Interviewer: How does an antibody grip a surface where acidic and basic side chains mingle with exposed backbone and a few aromatic rings? That is the problem posed by this site on large ribosomal subunit protein uL18.

The target sequence is: MITKIDKNKVRKKRHARVRSKISGTESRPRLNVFRSNKNIYAQIIDDVNGVTLASASNLDKDFGSAESKVDAASKVGELVAKRASEKGITSVTFDRGGYLYHGRVKALAEAARENGLEF

The starting Fv is: VH: QVQLVQSGAEVKKPGSSVKVSCKASGYTSSKGAISWVRQAPGQGLEYLGIIILRFGIANYNEKFKGRVTITADKSTSTAYMELSSLRSEDTAVYYCARLIAEPGVEGGDRIVWGQGTMVTVSS VL: DVVMTQSPLSLPVTLGQPASISCRSSQSLLDGGGRNFLYWFQQRPGQSPRRLIYEASNRDSGVPDRFSGSGSGTDFTLKISRVEAEDVGVYYCMQGISSIRTFGQGTKLEIK

Backbone model:
Amino acid sequence: MITKIDKNKVRKKRHARVRSKISGTESRPRLNVFRSNKNIYAQIIDDVNGVTLASASNLDKDFGSAESKVDAASKVGELVAKRASEKGITSVTFDRGGYLYHGRVKALAEAARENGLEF
Amino acid sequence: QVQLVQSGAEVKKPGSSVKVSCKASGYTSSKGAISWVRQAPGQGLEYLGIIILRFGIANYNEKFKGRVTITADKSTSTAYMELSSLRSEDTAVYYCARLIAEPGVEGGDRIVWGQGTMVTVSS
Amino acid sequence: DVVMTQSPLSLPVTLGQPASISCRSSQSLLDGGGRNFLYWFQQRPGQSPRRLIYEASNRDSGVPDRFSGSGSGTDFTLKISRVEAEDVGVYYCMQGISSIRTFGQGTKLEIK
């Protein structure tokens, strides 16, 4: 019997392997990206203390609107960079969540860099 | 073609303040960050701080806490660095620099420097 | 405070010969993602600094391929395979692991 491959389950396994090698600290936290079909999320995580220092998504109350999923990703990148900067965070370790570096993930990352995050 | 143009050289007395400007030309983006670095005569480079242009949020090297203020005017694409309570040890060339993210390259960016502003503090 | 130590501080080199500059940091510049946040800058006489190498080994745009960077963690090297007259200047390493950037003392490269 051949079972259908769950692409999200495969991505989560790949992310778990990458995550075991990527860790964020208070001084250089991890910028984590997660996307669904409709939404995109960014978190800045101190893995040592187990806390999220900043976050953003296109579902945030103050997000506004976007012209496309890629535009929304770009705006999420801008917003998470702003929130990180307000906490004095400018250096992060990028964790693209097991996704390839293109499309929405790329747009988010480029916007974050344009707005002061270094990774 | 991106350029950063800084204000001209200044001679100051100890105890006074200096404000150096850094204007971006050749592009229209209000995004990005400007860093400030100085170099005393015959010495190496020293980081002062950074400002994120869009938000006006600055972060400073603690060594200069209380003496350095970094601001920006988004409408003119100009950043400013003000150093107060000047001492002779503050005599240096002050540089601004901007990181410009390169599209399509993970982790890629480009750096552009201003021409430098000589600040001389003497009695 | 990440301390960056360069050697040598003065490097006279014959044209066409190789040059090597060492940079050591007081703490690891390797982040959780395996990237080394070490940068090399060149400052020609009377000019602003110019970045040559980012993240230990990547050449910046427009930097000749005779420049190469290597190393990981705390020990890094900038190499110039064949020194040209235009390479005269001071070379600095800088760490980007901390939000408060720090530079090495500089290495003055001269043609002898």
């Amino acid at each position: 019997m051949i079972t259908k491959i769950d692409k999200n389950k495969v991505r989560k396994k790949r992310h778990a392997r990458v995550r075991s090698k990527i860790s964020g600290t208070e001084s250089r936290p991890r910028l984590n990206v997660f996307r669904s079909n409709k939404n995109i999320y960014a978190q800045i995580i101190d893995d040592v203390n187990g806390v999220t220092l900043a976050s953003a998504s296109n579902l945030d109350k103050d997000f506004g609107s976007a012209e496309s999923k890629v535009d929304a990703a770009s705006k999420v990148g801008e917003l998470v960079a702003k929130r990180a900067s307000e906490k004095g965070i400018t250096s992060v370790t990028f964790d693209r969540g097991g996704y390839l570096y293109h499309g929405r993930v790329k747009a988010l990352a480029e916007a974050a860099r344009e707005n002061g995050l270094e990774f | 073609q991106v350029q950063l143009v800084q204000s001209g050289a200044e001679v100051k007395k100890p105890g006074s303040s200096v404000k150096v400007s850094c204007k971006a030309s050749g592009y229209t983006s209000s995004k990005g960050a400007i860093s400030w670095v100085r170099q005393a005569p015959g010495q190496g480079l020293e980081y002062l701080g950074i400002i994120i242009l869009r938000f006006g949020i600055a972060n400073y090297n603690e060594k200069f806490k209380g003496r350095v203020t970094i601001t920006a005017d988004k409408s003119t694409s100009t950043a400013y660095m003000e150093l107060s309570s000047l001492r002779s040890e503050d005599t240096a060339v002050y540089y601004c620099a901007r990181l410009i993210a390169e599209p399509g390259v993970e982790g890629g960016d480009r750096i552009v420097w201003g021409q430098g502003t000589m600040v001389t503090v003497s009695s | 405070d990440v301390v960056m130590t360069q050697s040598p501080l003065s490097l006279p080199v014959t044209l066409g010969q190789p040059a090597s500059i060492s940079c050591r940091s007081s703490q690891s510049l390797l982040d959780g993602g395996g990237r080394n946040f070490l940068y090399w800058f060149q400052q020609r006489p009377g000019q602003s600094p110019r970045r040559l190498i980012y993240e230990a080994s990547n050449r910046d745009s427009g930097v000749p391929d005779r420049f190469s960077g290597s190393g990981s963690g705390t020990d890094f090297t900038l190499k110039i395979s064949r020194v040209e007259a235009e390479d005269v200047g001071v070379y600095y390493c800088m760490q980007g692991i901390s939000s408060i950037r720090t530079f090495g003392q500089g290495t003055k490269l001269e043609i002898k």

Designer: It has to pair charges and replace the hydrogen bonds that polar groups lose when water leaves. All structures and outcomes here are model predictions, so experiments might show something different. Binder residues carry HC or LC, for heavy or light chain, and unprefixed residues are the target's. Numbering is sequential along each chain, and the parent is the best design so far.

Interviewer: What does LC G32->A + LC S98->G do?

Designer: The mutant is about level by the score, so the parent stays. In CDR-L1, LC A32 rests against I22, which glycine only grazes. In CDR-L3, LC G98 makes a backbone hydrogen bond to S91. The new contacts bring no clear net benefit.

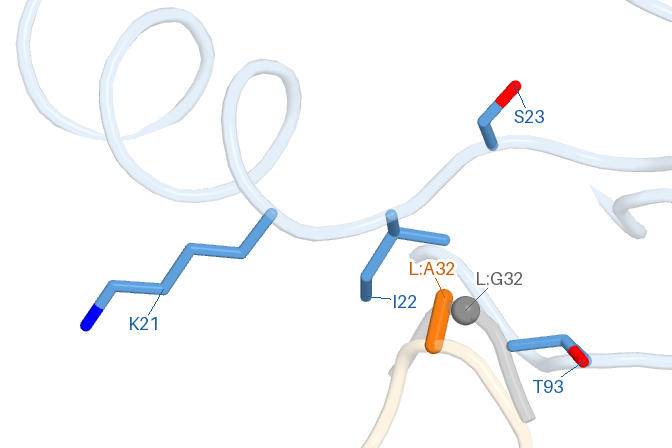
LC G32->A beside target K21, I22, S23 and T93, with the old side chain gray, the new one orange and target residues blue. Only one of the repeated predictions is pictured each time, with dashes for its possible hydrogen bonds; some don't hold up in repeat predictions, and the text doesn't count them.

Interviewer: And HC E102->H + LC G32->W?

Designer: That is a far poorer predicted binder. In the parent, HC E102 brushes E110, and LC G32 lies near K21, I22, S23 and T93. Tryptophan may be too bulky there, but the model cannot place the mutant reliably, and either mutation could be responsible.

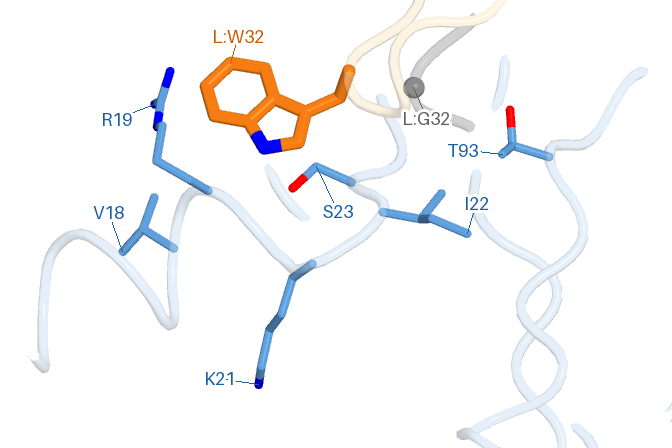
LC G32->W with target V18, R19, K21, I22, S23 and T93.

Interviewer: How about HC F55->K + LC R35->I?

Designer: It is far less likely to bind, by the model, and again has no dependable structure. The parent's HC F55, in CDR-H2, lies against E78, K82 and N115, while LC R35 contacts F119 and hydrogen-bonds to its backbone. Lysine lacks the broad ring and isoleucine's side chain cannot donate a hydrogen bond, so either loss could matter.

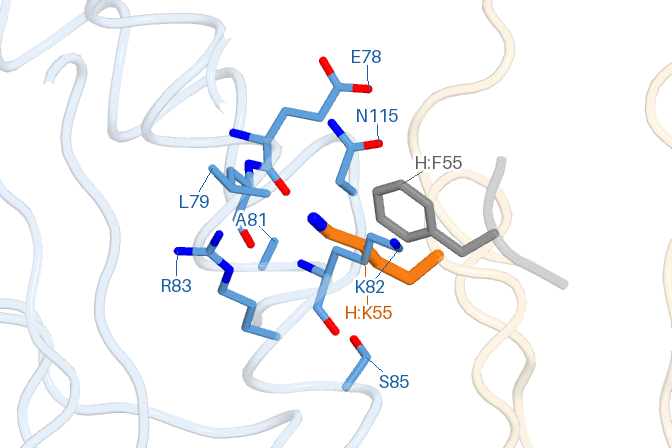
HC F55->K overlaid on the parent's pose, near target E78, A81, K82 and N115.

Interviewer: What happens with LC I97->Y?

Designer: It is predicted to stabilize the complex greatly, and this mutant becomes the parent. Isoleucine at this CDR-L3 position already touches R28 and bonds to it through the backbone. Tyrosine keeps both interactions, extends onto S27 and hydrogen-bonds to T25. A ring tipped with a hydroxyl seems well suited to this polar loop. Elsewhere, HC K31 gains a salt bridge with E114.

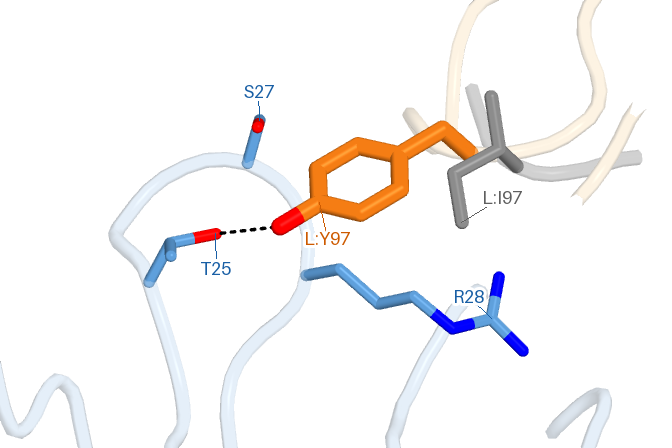
LC I97->Y with target T25, S27 and R28.

Interviewer: Where does HC V105->G + LC F37->Q land?

Designer: It is superior by the score, and both mutations carry forward. LC Q37 sits against R28, as the phenylalanine does. In CDR-H3, HC G105 gives up valine's backbone bond to R113, and its neighbors lose their links to E110 and R96. Glutamine may be a better polar companion for R28, but the contacts do not explain the gain.

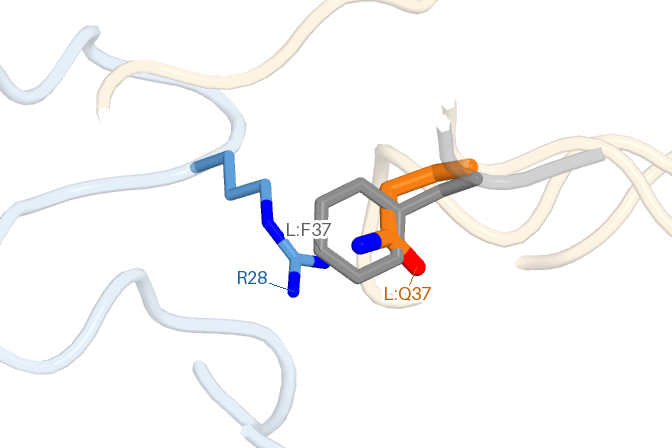
LC F37->Q next to target R28.

Interviewer: What about HC E106->N + LC S98->K?

Designer: Predicted binding hardly changes, and the parent stands. HC E106 has no lasting contact in this parent, and asparagine only skims R113 and F119. LC K98 settles against S27 as LC Y97 loses that contact, which may be an even trade.

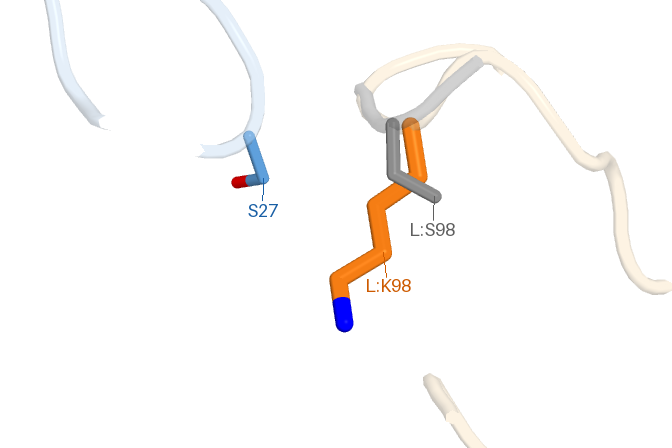
LC S98->K next to target S27.

Interviewer: How does HC I52->Y + HC A101->V compare?

Designer: It is a better predicted binder and becomes the parent. In CDR-H2, HC Y52 keeps isoleucine's contact with G116, reaches S85 and hydrogen-bonds to T90. In CDR-H3, HC V101 leans on R113, where alanine has no steady partner. Both larger side chains plausibly fill unused space, so neither gets sole credit.

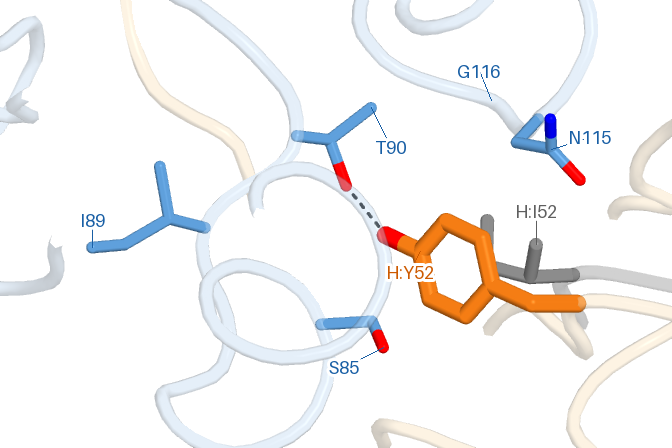
HC I52->Y among target S85, I89, T90, N115 and G116.

Interviewer: And LC G32->S + LC S98->T?

Designer: By the model, it is about as likely to bind as the parent, which stays. Both original residues touch the target only lightly. LC S32 now meets I22 and S23 and bonds to the S23 backbone, while the backbone of LC T98 bonds to S91. However, LC Y97 lets go of T25 and S27, perhaps cancelling those gains.

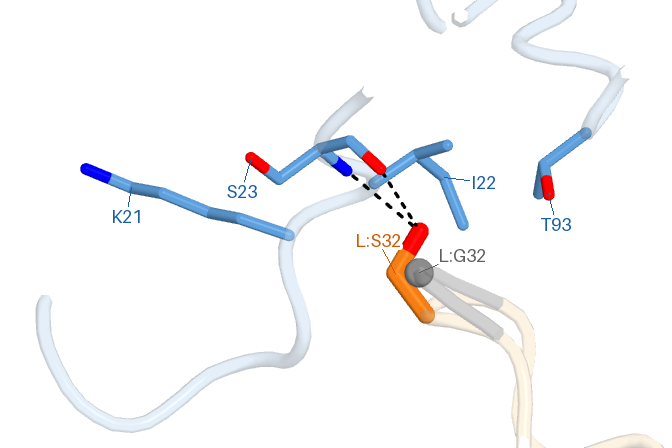
LC G32->S with target K21, I22, S23 and T93.

Interviewer: What does LC S98->T do alone?

Designer: It is predicted to destabilize the complex and is dropped. Serine's glancing contacts with S27 and S91 give way to a backbone bond to S91, and LC S99 gains a bond to G88, so the contacts leave the loss unexplained. Comparison with the previous mutant suggests that LC S32 offsets a cost of this threonine.

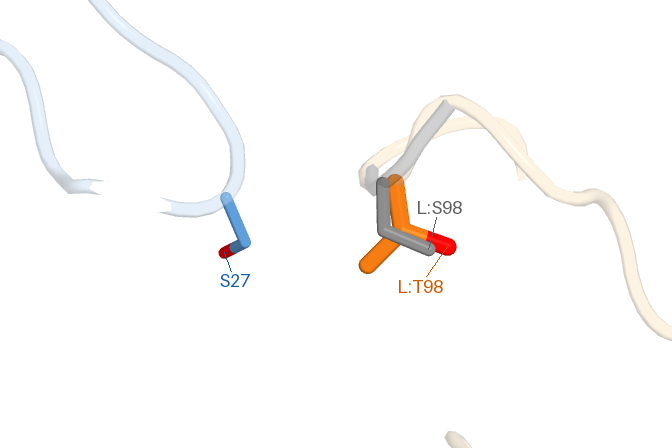
LC S98->T beside target S27.

Interviewer: What comes of HC G105->V + HC G107->H?

Designer: This mutant is more likely to bind, by the model, and takes over as parent. Neither glycine engages the target much. The restored HC V105 and the new HC H107 both bond to R113 through their backbones, and the histidine also rests on F119 and hydrogen-bonds to its backbone. Between them, HC E106 regains its salt bridge with R96. Replacing flexible glycines may steady CDR-H3, though the earlier gain with HC G105 cautions against crediting valine alone.

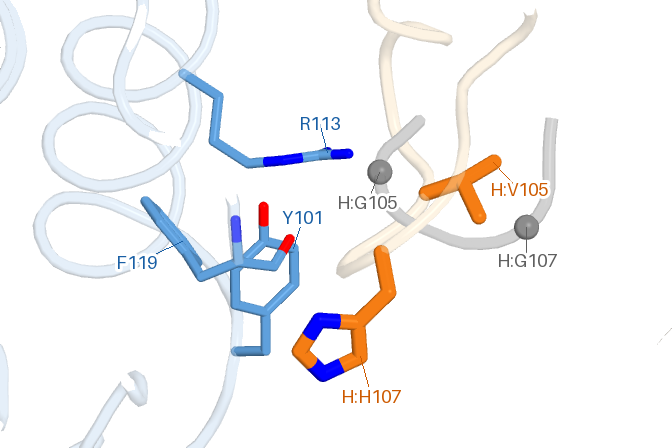
HC G105->V + HC G107->H with target Y101, R113 and F119.

Interviewer: How does HC K31->Y + HC I57->S fare?

Designer: It is far inferior by the score, with no trustworthy placement on the target. In the parent, HC K31 in CDR-H1 touches N115, and HC I57 in CDR-H2 covers S85 and E86. Tyrosine might crowd the first spot, or serine leave the second uncovered, but the pair cannot separate those ideas.

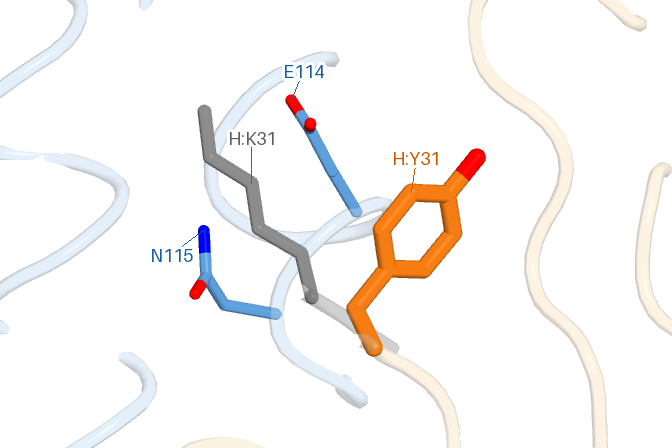
HC K31->Y near target E114 and N115.

Interviewer: What about HC H107->F + LC G32->L?

Designer: The result is a poorer predicted binder. HC F107 contacts F94 and F119, but its ring cannot make histidine's hydrogen bond to the F119 backbone. LC L32 touches S23 without glycine's backbone-to-backbone bond. Neighboring CDR-H3 bonds to R113 also go, so added hydrophobic contact apparently fails to repay the lost polar ones.

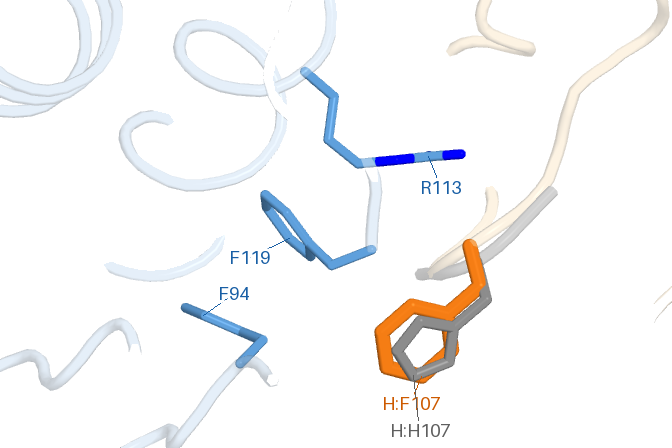
HC H107->F with target F94, R113 and F119.

Interviewer: And HC R54->T?

Designer: The complex is predicted to be about as stable, and the parent is kept. Arginine at this CDR-H2 position forms a salt bridge with E78, whereas threonine hydrogen-bonds to N115. Either the bridge contributes little or the new bond makes up for it.

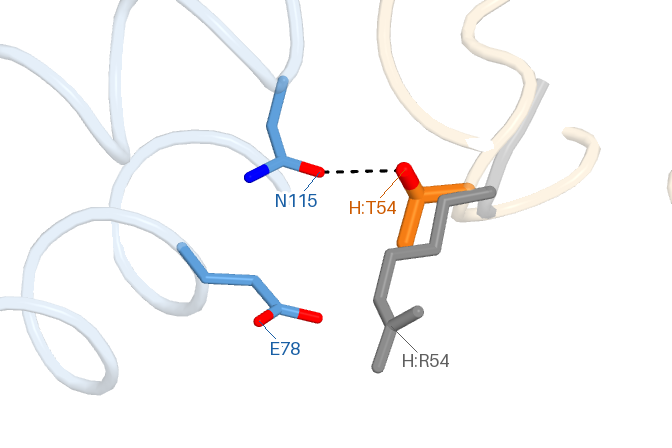
HC R54->T near target E78 and N115.

Interviewer: What is the effect of HC P103->N + LC S98->N?

Designer: The model makes it less likely to bind. HC N103, like proline, only grazes the target around E110. LC N98 bonds to S27 in place of serine's backbone bond to S91. That exchange may be unfavorable, or losing proline may loosen CDR-H3.

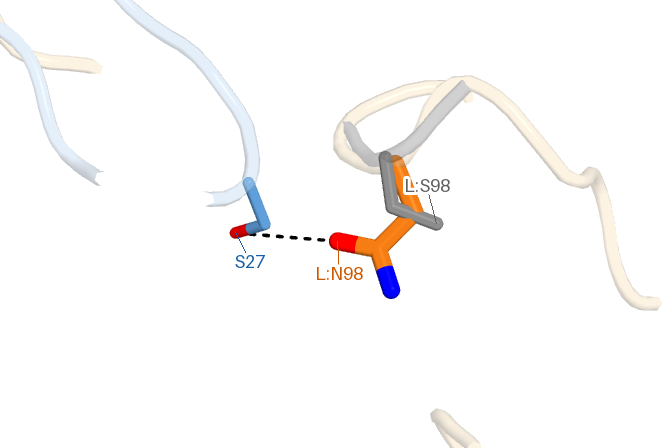
LC S98->N beside target S27.

Interviewer: How about HC G104->S + LC Y97->F?

Designer: Together they are predicted to destabilize the complex. HC S104 loses glycine's backbone bond to E110, and nearby CDR-H3 residues lose backbone bonds to R113. LC F97 still holds R28, but has no hydroxyl for T25 and no longer meets S27. That fits a role for the hydroxyl, although the heavy-chain mutation could also account for the drop.

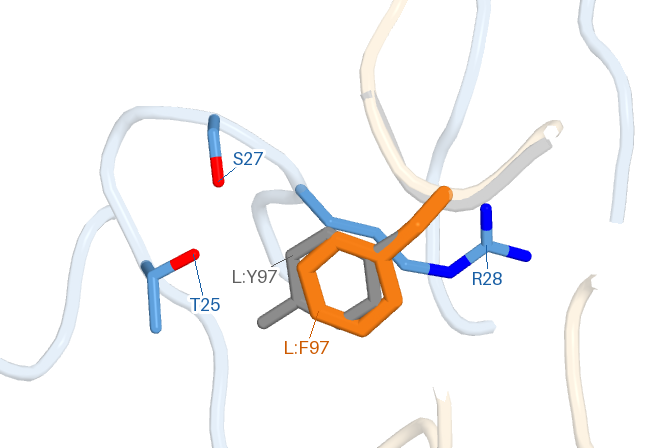
LC Y97->F with target T25, S27 and R28.

Interviewer: Which design ranks highest overall?

Designer: The current parent, a far better predicted binder than the start, with a confidently modelled interface. It carries HC I52->Y + HC A101->V + HC G107->H + LC F37->Q + LC I97->Y, with HC V105 back as it began.

Its sequence is: VH: QVQLVQSGAEVKKPGSSVKVSCKASGYTSSKGAISWVRQAPGQGLEYLGIIYLRFGIANYNEKFKGRVTITADKSTSTAYMELSSLRSEDTAVYYCARLIVEPGVEHGDRIVWGQGTMVTVSS VL: DVVMTQSPLSLPVTLGQPASISCRSSQSLLDGGGRNQLYWFQQRPGQSPRRLIYEASNRDSGVPDRFSGSGSGTDFTLKISRVEAEDVGVYYCMQGYSSIRTFGQGTKLEIK

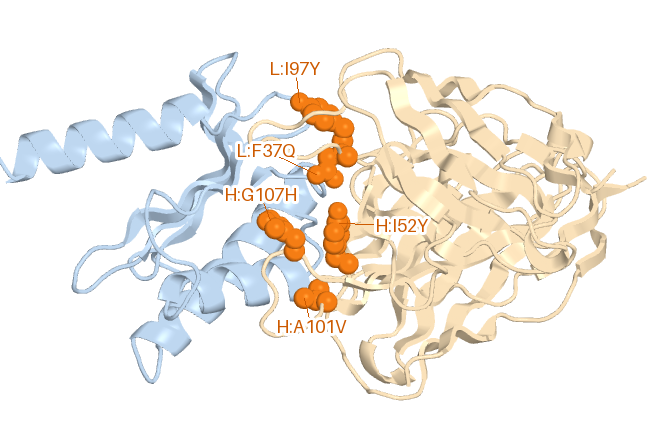
The whole final complex, with the target pale blue, the binder pale orange and side chains that differ from the start as orange spheres.

Interviewer: So what does this target want from a binder?

Designer: The predictions favor rings that both pack and hydrogen-bond. The clearest case is LC Y97, spanning T25, S27 and R28. HC Y52 at S85 and T90, and HC H107 at F119, follow the pattern, though their evidence comes from paired mutations. So does the support for a compact hydrophobic HC V101 against R113 and a polar LC Q37 beside R28.

The favored design also presents CDR-H3 backbone to R113 and matches charges: HC D109 with R113, HC E106 with R96, LC D31 with R28 and LC R101 with E118. The bridge from HC R54 to E78 looks replaceable.

Losses in paired mutants argue for keeping hydrophobic HC F55 and HC I57 against the target's helix, along with HC P103 and HC G104 in CDR-H3. The predictions lean against bulky replacements for LC G32, threonine alone in place of LC S98, and swapping the polar rings for phenylalanine.